# Side-chain choices in a minibinder against a DUF4325 protein

The target was a DUF4325 domain-containing protein, and the sequence used may represent one domain of it.

Target sequence: MVLVQISNHVGRCYSNEDGKIIKDILKSHLDKGHNITVSFKDIDGVTSSFVNTAFIELLNEYEFDFIKKSIRFVNSTKQINDMIKDRFLFEVNRRKNLIIA

The binder was a helical miniprotein of 93 residues.

Starting sequence: MSAEERFRRFRREAEEAFREELENFKAELRGATLAEAIWYFKQGLKDGTVIYRYLLKRAGPDNPAKRRVAREIYEEFLRELREAFEEHRRALQ

Structure prediction before any mutation:
Amino acid sequence: MVLVQISNHVGRCYSNEDGKIIKDILKSHLDKGHNITVSFKDIDGVTSSFVNTAFIELLNEYEFDFIKKSIRFVNSTKQINDMIKDRFLFEVNRRKNLIIA
Amino acid sequence: MSAEERFRRFRREAEEAFREELENFKAELRGATLAEAIWYFKQGLKDGTVIYRYLLKRAGPDNPAKRRVAREIYEEFLRELREAFEEHRRALQ
């Protein structure tokens, strides 16, 4: 189990650049088969741009079931949890529709 | 750094933050169905609030000039977000 505390790596959570920093860290651990705890300690909120780049783009390289098993979130607000969950569900469904069509 | 230079840097950074978010929203709209566009628009409204609260925290409670310019830029972002959404909705017929 590897701890990734977001506030140690970025000063804020609203840009594509902020998200890319986190994504690259997560990808390195996922490629090694590590389980990851992502901590939002000291983070008041996140934008969809950050969430998309940090977490949703992992769907480009990993299956959703694998991401769910490998990454858990702690110290997150309801806003953060809802943003991440809603964005994953939206994107997974959107990608399923594109494949079927 | 002078107070004037600090204020101009704050304004520039606020403008850049909202500009990036608006550009990301417009990119998501390309090819979106009406249902997807509505979902993206609601997310854009939430995103604007996150950025705005962060800027108010940076400005601090005792800097009315920074707080005013942050509000003005945020309100312009809201207008632009709505305009982009409505333009897309009309194009979908």
């Amino acid at each position: 189990m590897v701890l990734v505390q977001i506030s140690n790596h970025v000063g804020r959570c609203y840009s594509n650049e902020d998200g890319k920093i986190i994504k690259d860290i997560l990808k390195s651990h996922l490629d090694k088969g590590h389980n990851i705890t992502v901590s939002f300690k000291d983070i008041d909120g996140v934008t969809s741009s950050f969430v998309n780049t940090a977490f949703i783009e992992l769907l480009n390289e990993y299956e959703f079931d694998f991401i769910k098993k490998s990454i858990r979130f702690v110290n997150s607000t309801k806003q953060i949890n809802d943003m991440i969950k809603d964005r994953f569900l939206f994107e997974v469904n959107r990608r399923k529709n594109l494949i079927i069509a | 750094m002078s107070a004037e230079e600090r204020f101009r840097r704050f304004r520039r950074e606020a403008e850049e933050a909202f500009r990036e978010e608006l550009e990301n929203f417009k990119a998501e709209l390309r090819g979106a169905t009406l249902a997807e566009a509505i979902w993206y628009f609601k997310q854009g409204l939430k995103d604007g609030t996150v950025i705005y609260r962060y800027l108010l925290k940076r400005a601090g409670p005792d800097n009315p000039a920074k707080r005013r310019v942050a509000r003005e830029i945020y309100e312009e972002f809201l207008r632009e977000l709505r305009e982009a959404f409505e333009e897309h909705r009309r194009a979908l017929q």

The site on the target combined loops (R12, Y14, S15 and D44 to T47) with helical surface (including N16, S48, S49, N52, M83, R87 and F90). All structures and binding effects described here were predicted by computation, not measured.

Each mutant was made from the working design, the best binder up to that point, and compared with it. Substitutions always refer to the binder.

## Around target T47, S48 and S49

The first mutant combined E21R and I51H. Binder E21, on helix 1, had hydrogen-bonded to target S49, while I51, on helix 2, had rested against target Y14 and T47. The pair was far inferior by the score. The arginine lay near target R87, and the histidine kept only the contact with target T47. Charge repulsion and poorer nonpolar packing may both have contributed.

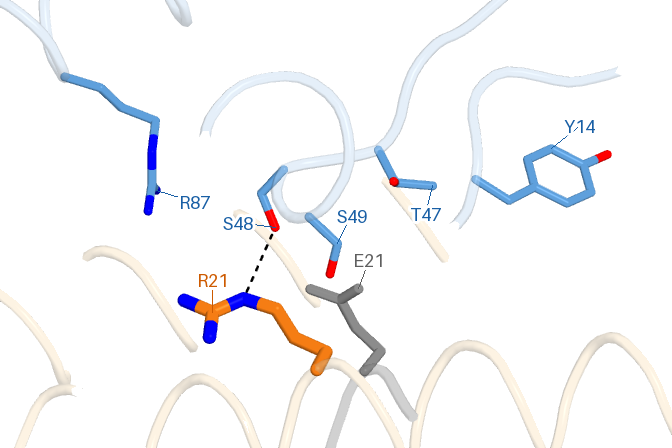
E21R beside target Y14, S49 and R87, with the old side chain gray, the new one orange and target residues blue. Here and below, any dashes link polar atoms that lie close in one sampled model; the text counts only contacts that most of the models share.

E36Q, Q43H and D47T came next. Binder E36 had touched target F90 and R94, and binder Q43 had grazed target S48 and M83. Binder D47 had lain against target T47 and S48, hydrogen-bonding to the serine's backbone and side chain. The predicted loss was large. Glutamine kept only target F90, histidine made marginal contact, and threonine lost both bonds to target S48, a plausible cost.

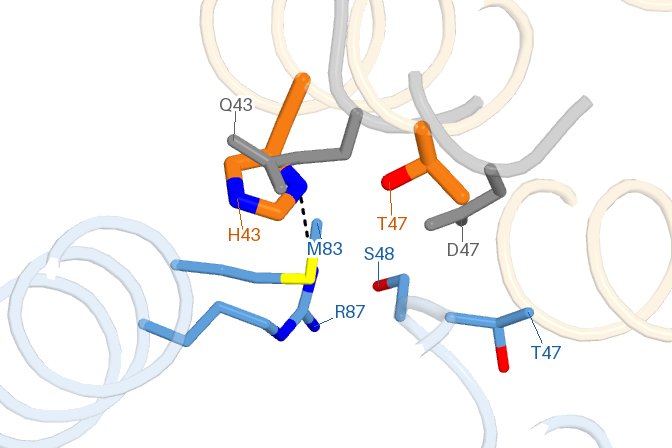
D47T and Q43H with target T47, S48, M83 and R87.

E21Y and W39M replaced the glutamate bonded to target S49 and a tryptophan lying against target R87 and F90. Together they were predicted to be very harmful. Tyrosine only brushed target S49, which also lost its bond to binder N24, and methionine retained just target F90. Both polar and nonpolar interactions seemed to suffer.

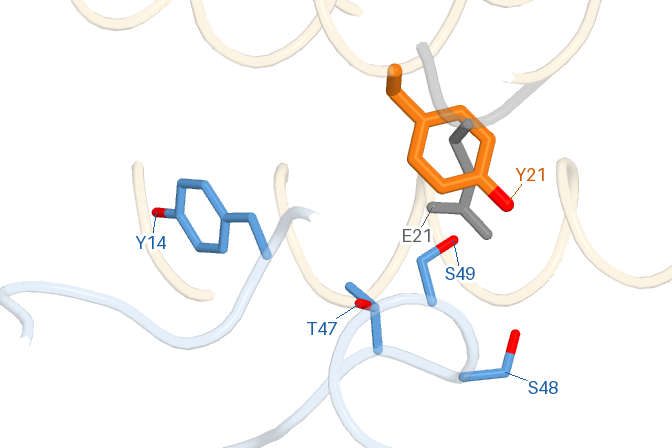
E21Y with target Y14, T47, S48 and S49.

Q43F and D47Q changed the lightly engaged glutamine and the aspartate bonded to target S48. This mutant was much inferior by the score. Phenylalanine settled against target S48, M83 and R87, and polar contacts appeared elsewhere, but the new glutamine made no hydrogen bond to target S48. The added contacts apparently could not replace those lost.

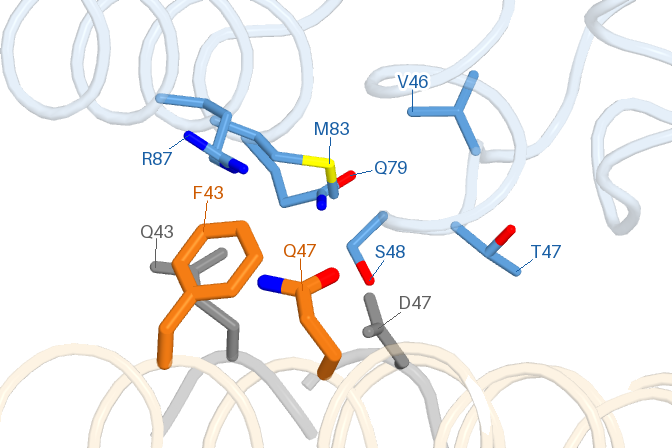
D47Q and Q43F among target T47, S48, M83 and R87.

Y40T, at a tyrosine touching target F90, was paired with D47T, at the partner of target S48. A large predicted loss followed. Binder position 40 lost steady contact, while the threonine at 47 bonded to the side chain of target S48 but not its backbone. A short, neutral hydroxyl is probably a poor stand-in for a carboxylate here.

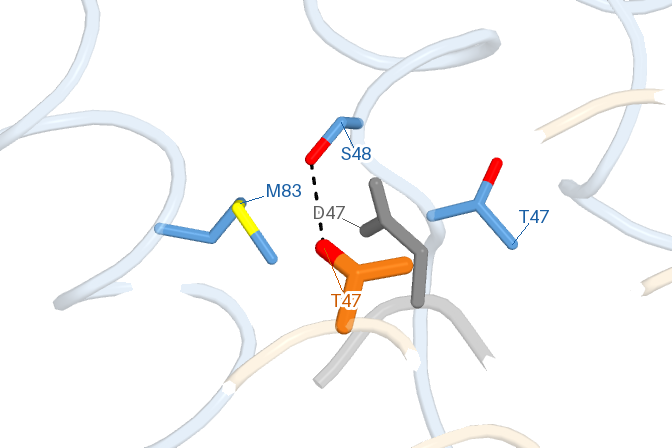
D47T beside target T47, S48 and M83.

## The target's Y14 loop and the flanks of the site

Y54G and L55Q removed a ring that lay against target R12 and Y14 and replaced a leucine with no steady target contact. The mutant was superior by the score and became the working design. Both new residues only skimmed target Y14, so the contacts did not readily explain the gain. Removing bulk may have let the helix sit more comfortably against the loop.

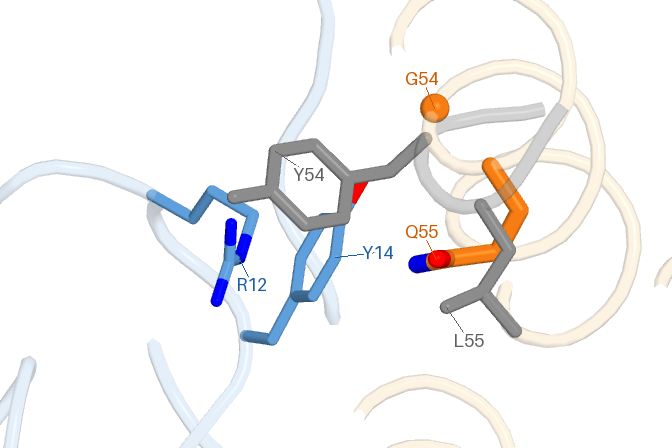
Y54G and L55Q with target R12 and Y14.

E20Y and E28Y altered helix 1. Binder E20 had touched target S15 and bonded to the backbone of target N16, and binder E28 had formed a salt bridge with target R87. The pair was predicted to be strongly harmful. The first tyrosine kept only target S15, and the second bonded to target N52. Losing the backbone bond and the charge pair probably outweighed the new contacts.

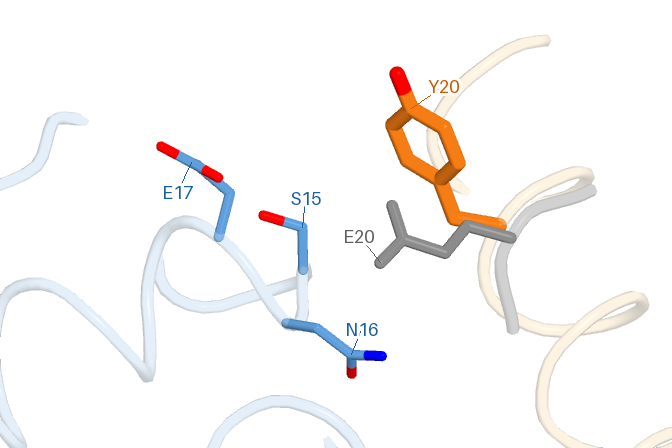
E20Y beside target S15, N16 and E17.

Y40H and V50S put more polar groups where tyrosine had met target F90 and valine had met target G45 and V46. The result was far inferior by the score. No reliable bound arrangement emerged, so the new contacts could not be read, and lost hydrophobic packing was only a guess at the cause.

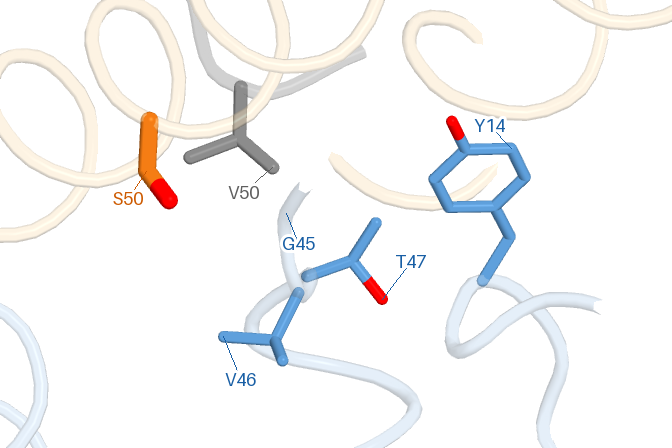
V50S with target Y14, G45, V46 and T47.

E28P, Q43H and I51V changed the salt-bridge partner of target R87, the glutamine near target M83 and the isoleucine on target Y14 and T47. The outcome was a predicted loss. Histidine gained packing against target M83, but the salt bridge vanished and valine no longer reached target T47. Proline, lacking a backbone NH, may also have strained helix 1.

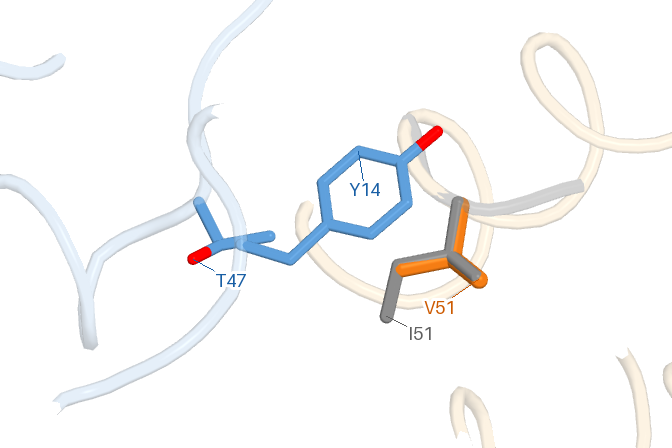
I51V beside target Y14 and T47.

E13Q changed a residue with no steady target contact, while Q55L restored leucine where glutamine had skimmed target Y14. The pair was predicted to be harmless, but offered no gain and was not kept. The new glutamine just reached target R12, and leucine made no lasting contact. This suggested that the earlier gain owed more to Y54G than to L55Q.

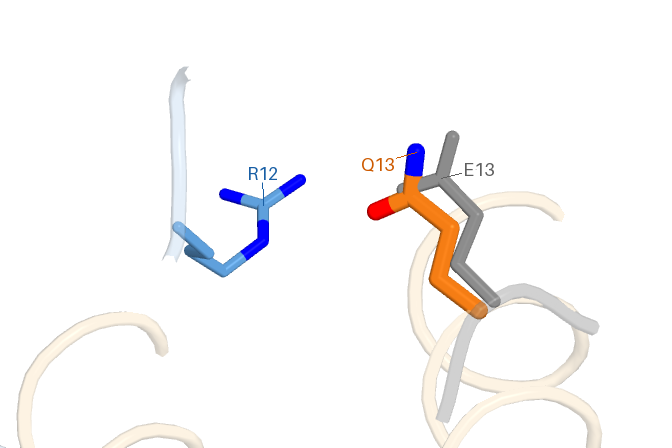
E13Q with target R12.

F41Y, R58E and I73F were tried together. Binder R58 had sat near the like charge of target R12, whereas binder F41 and I73 had no steady target contact. The set was predicted to be helpful and was carried forward. The glutamate formed a salt bridge with target R12, and both aromatics stayed off the interface. Turning repulsion into attraction was the likeliest reason, though no mutant isolated it.

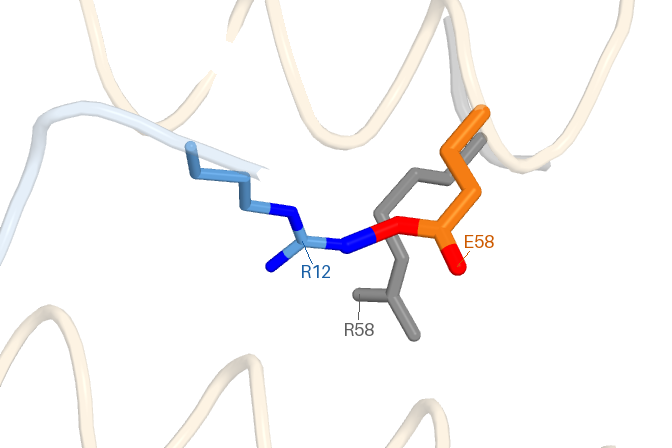
R58E with target R12.

## The target's D44 to S49 segment

E13I and D47H replaced a glutamate without a steady partner and the aspartate bonded to target S48. The predicted loss was large. Isoleucine met target R12, and histidine bonded to target S48 and R87 but missed the serine's backbone. Binder N24 also lost its bonds to target N16 and S49, suggesting that the larger ring disturbed the polar network.

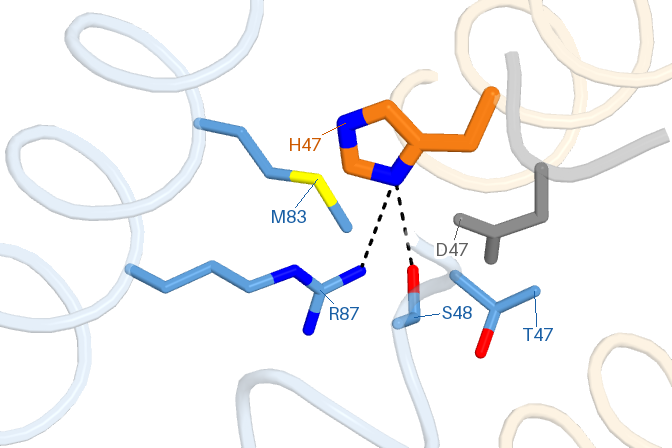
D47H among target T47, S48, M83 and R87.

V50L and G54W enlarged the valine on target G45 and V46 and the glycine near target Y14. By the score, the mutant was greatly inferior. Leucine kept the valine's partners, while tryptophan spread across both target loops and bonded to target D44. These contacts did not explain the loss, although crowding would fit the earlier result with glycine at 54.

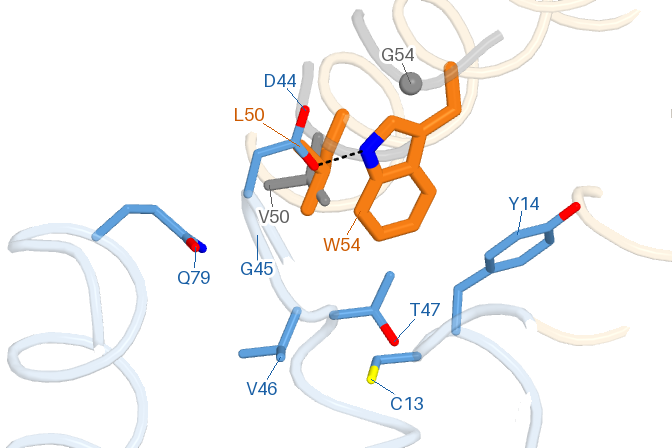
G54W and V50L with target C13, Y14 and D44 to T47.

E21N and I51A shortened the side chains that had bonded to target S49 and covered target Y14 and T47, respectively. They were predicted to be very harmful. Asparagine formed hydrogen bonds with target Y14, T47 and S49, but alanine scarcely reached the tyrosine. The extra bonds perhaps could not offset the missing hydrophobic bulk or negative charge.

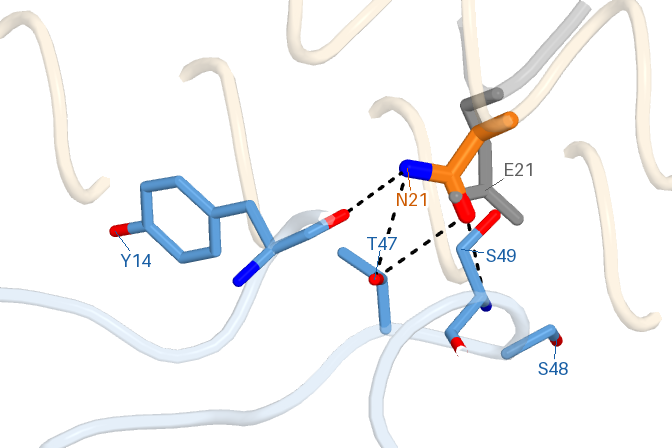
E21N beside target Y14, T47, S48 and S49.

E21F and I51M revisited the same partners of target S49, Y14 and T47. A large predicted loss resulted. Methionine preserved the isoleucine's contacts, whereas phenylalanine could not hydrogen-bond to target S49. That pointed toward binder position 21, though methionine's flexibility might also have carried a cost.

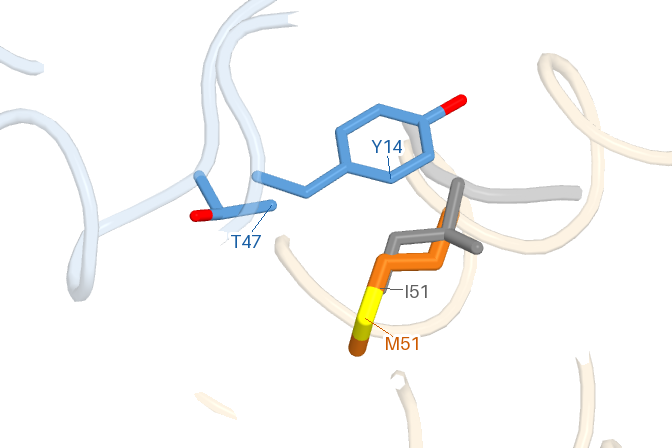
I51M with target Y14 and T47.

## From the target's F90 helix across to N16

W39F and Y40F exchanged neighboring aromatics, the tryptophan on target R87 and F90 and the tyrosine on target F90. This brought a predicted gain, and both entered the working design. Each phenylalanine contacted target R87 and F90, with binder F39 also reaching target D86. Binder Q43 now touched target M83 and bonded to target R87. The smaller rings may have allowed a closer fit.

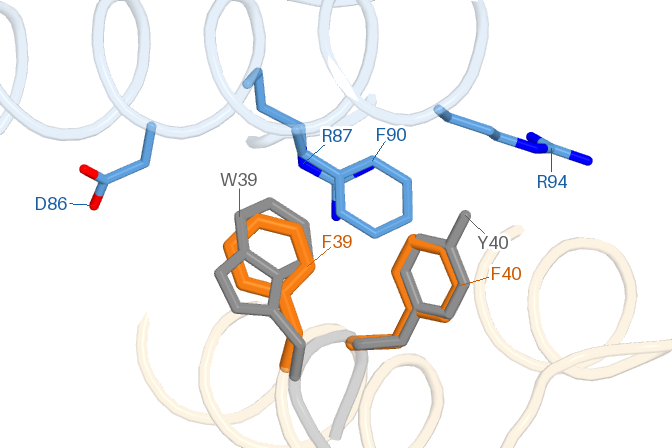
W39F and Y40F with target D86, R87, F90 and R94.

E21D and I51L changed a glutamate touching target T47 and bonded to target S49, and the isoleucine on target Y14 and T47. The mutant was about level by the score and was not retained. Aspartate kept the hydrogen bond, and leucine kept both packing partners. Preserving an acid and a bulky aliphatic group probably explained the tolerance.

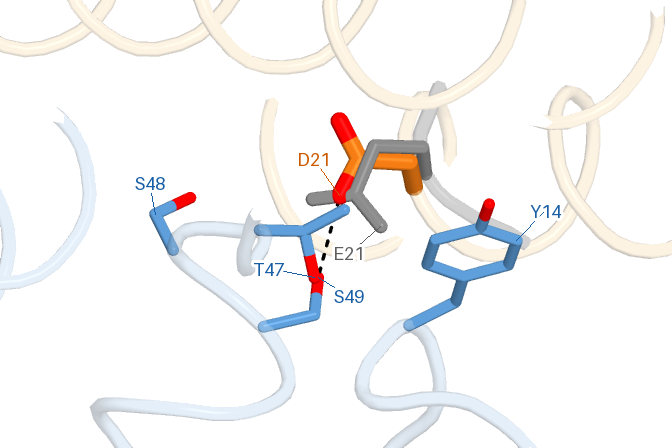
E21D beside target Y14, T47, S48 and S49.

A17Q and E20H replaced an alanine grazing target Y14 and the glutamate that met target S15 and the backbone of target N16. They were predicted to be harmless, with no gain, and the working design stood. Glutamine leaned on target Y14, while histidine preserved the backbone hydrogen bond. That bond, absent with tyrosine, may matter more than charge at binder position 20.

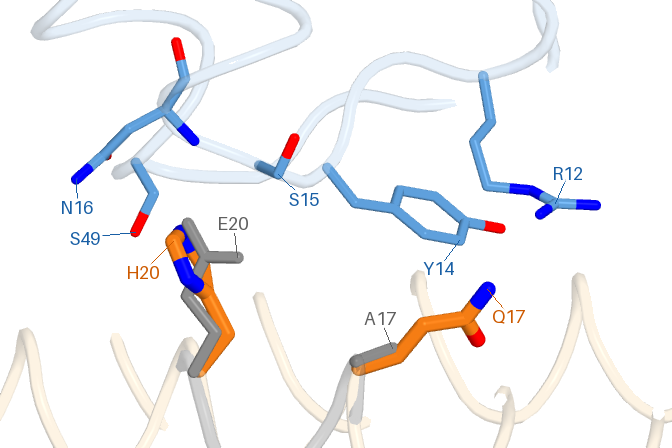
E20H and A17Q with target Y14, S15 and N16.

## The whole interface

The best design carried W39F, Y40F, F41Y, Y54G, L55Q, R58E and I73F. It was far superior to the start by the score, and its interface was predicted with confidence.

Final sequence: MSAEERFRRFRREAEEAFREELENFKAELRGATLAEAIFFYKQGLKDGTVIYRGQLKEAGPDNPAKRRVAREFYEEFLRELREAFEEHRRALQ

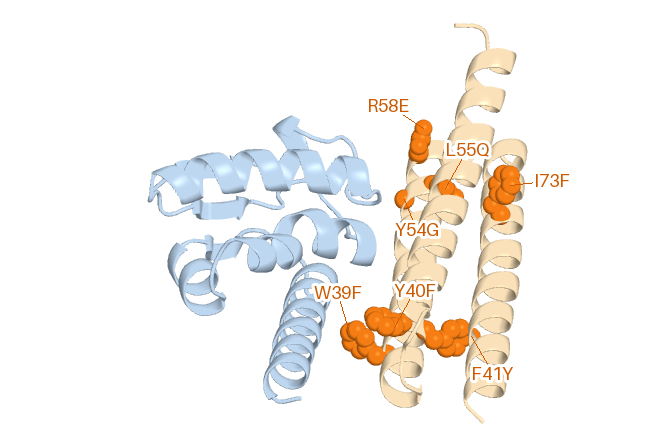
The final complex, with the target pale blue, the binder pale orange and side chains that differ from the start as orange spheres.

Because substitutions came in groups, the preferences of single positions remained inferences. At the polar center, the predictions favored aspartate at binder position 47 for target S48, and an acid at 21 for target S49, supported by binder N24. They also favored a side chain at 20 able to bond to the backbone of target N16.

Around that center, they favored valine at binder position 50, isoleucine or leucine at 51, glycine at 54, and phenylalanines at 39 and 40 against target R87 and F90. Complementary charges completed the modelled interface: binder E28, K57 and E58 paired with target R87, D44 and R12, respectively.

The predictions argued against replacing binder D47, placing positive charge near the target's arginines, putting aromatics at 21 or 54, introducing proline into helix 1, or making positions 40, 50 and 51 small or polar. Additional contacts alone were a poor guide to predicted binding.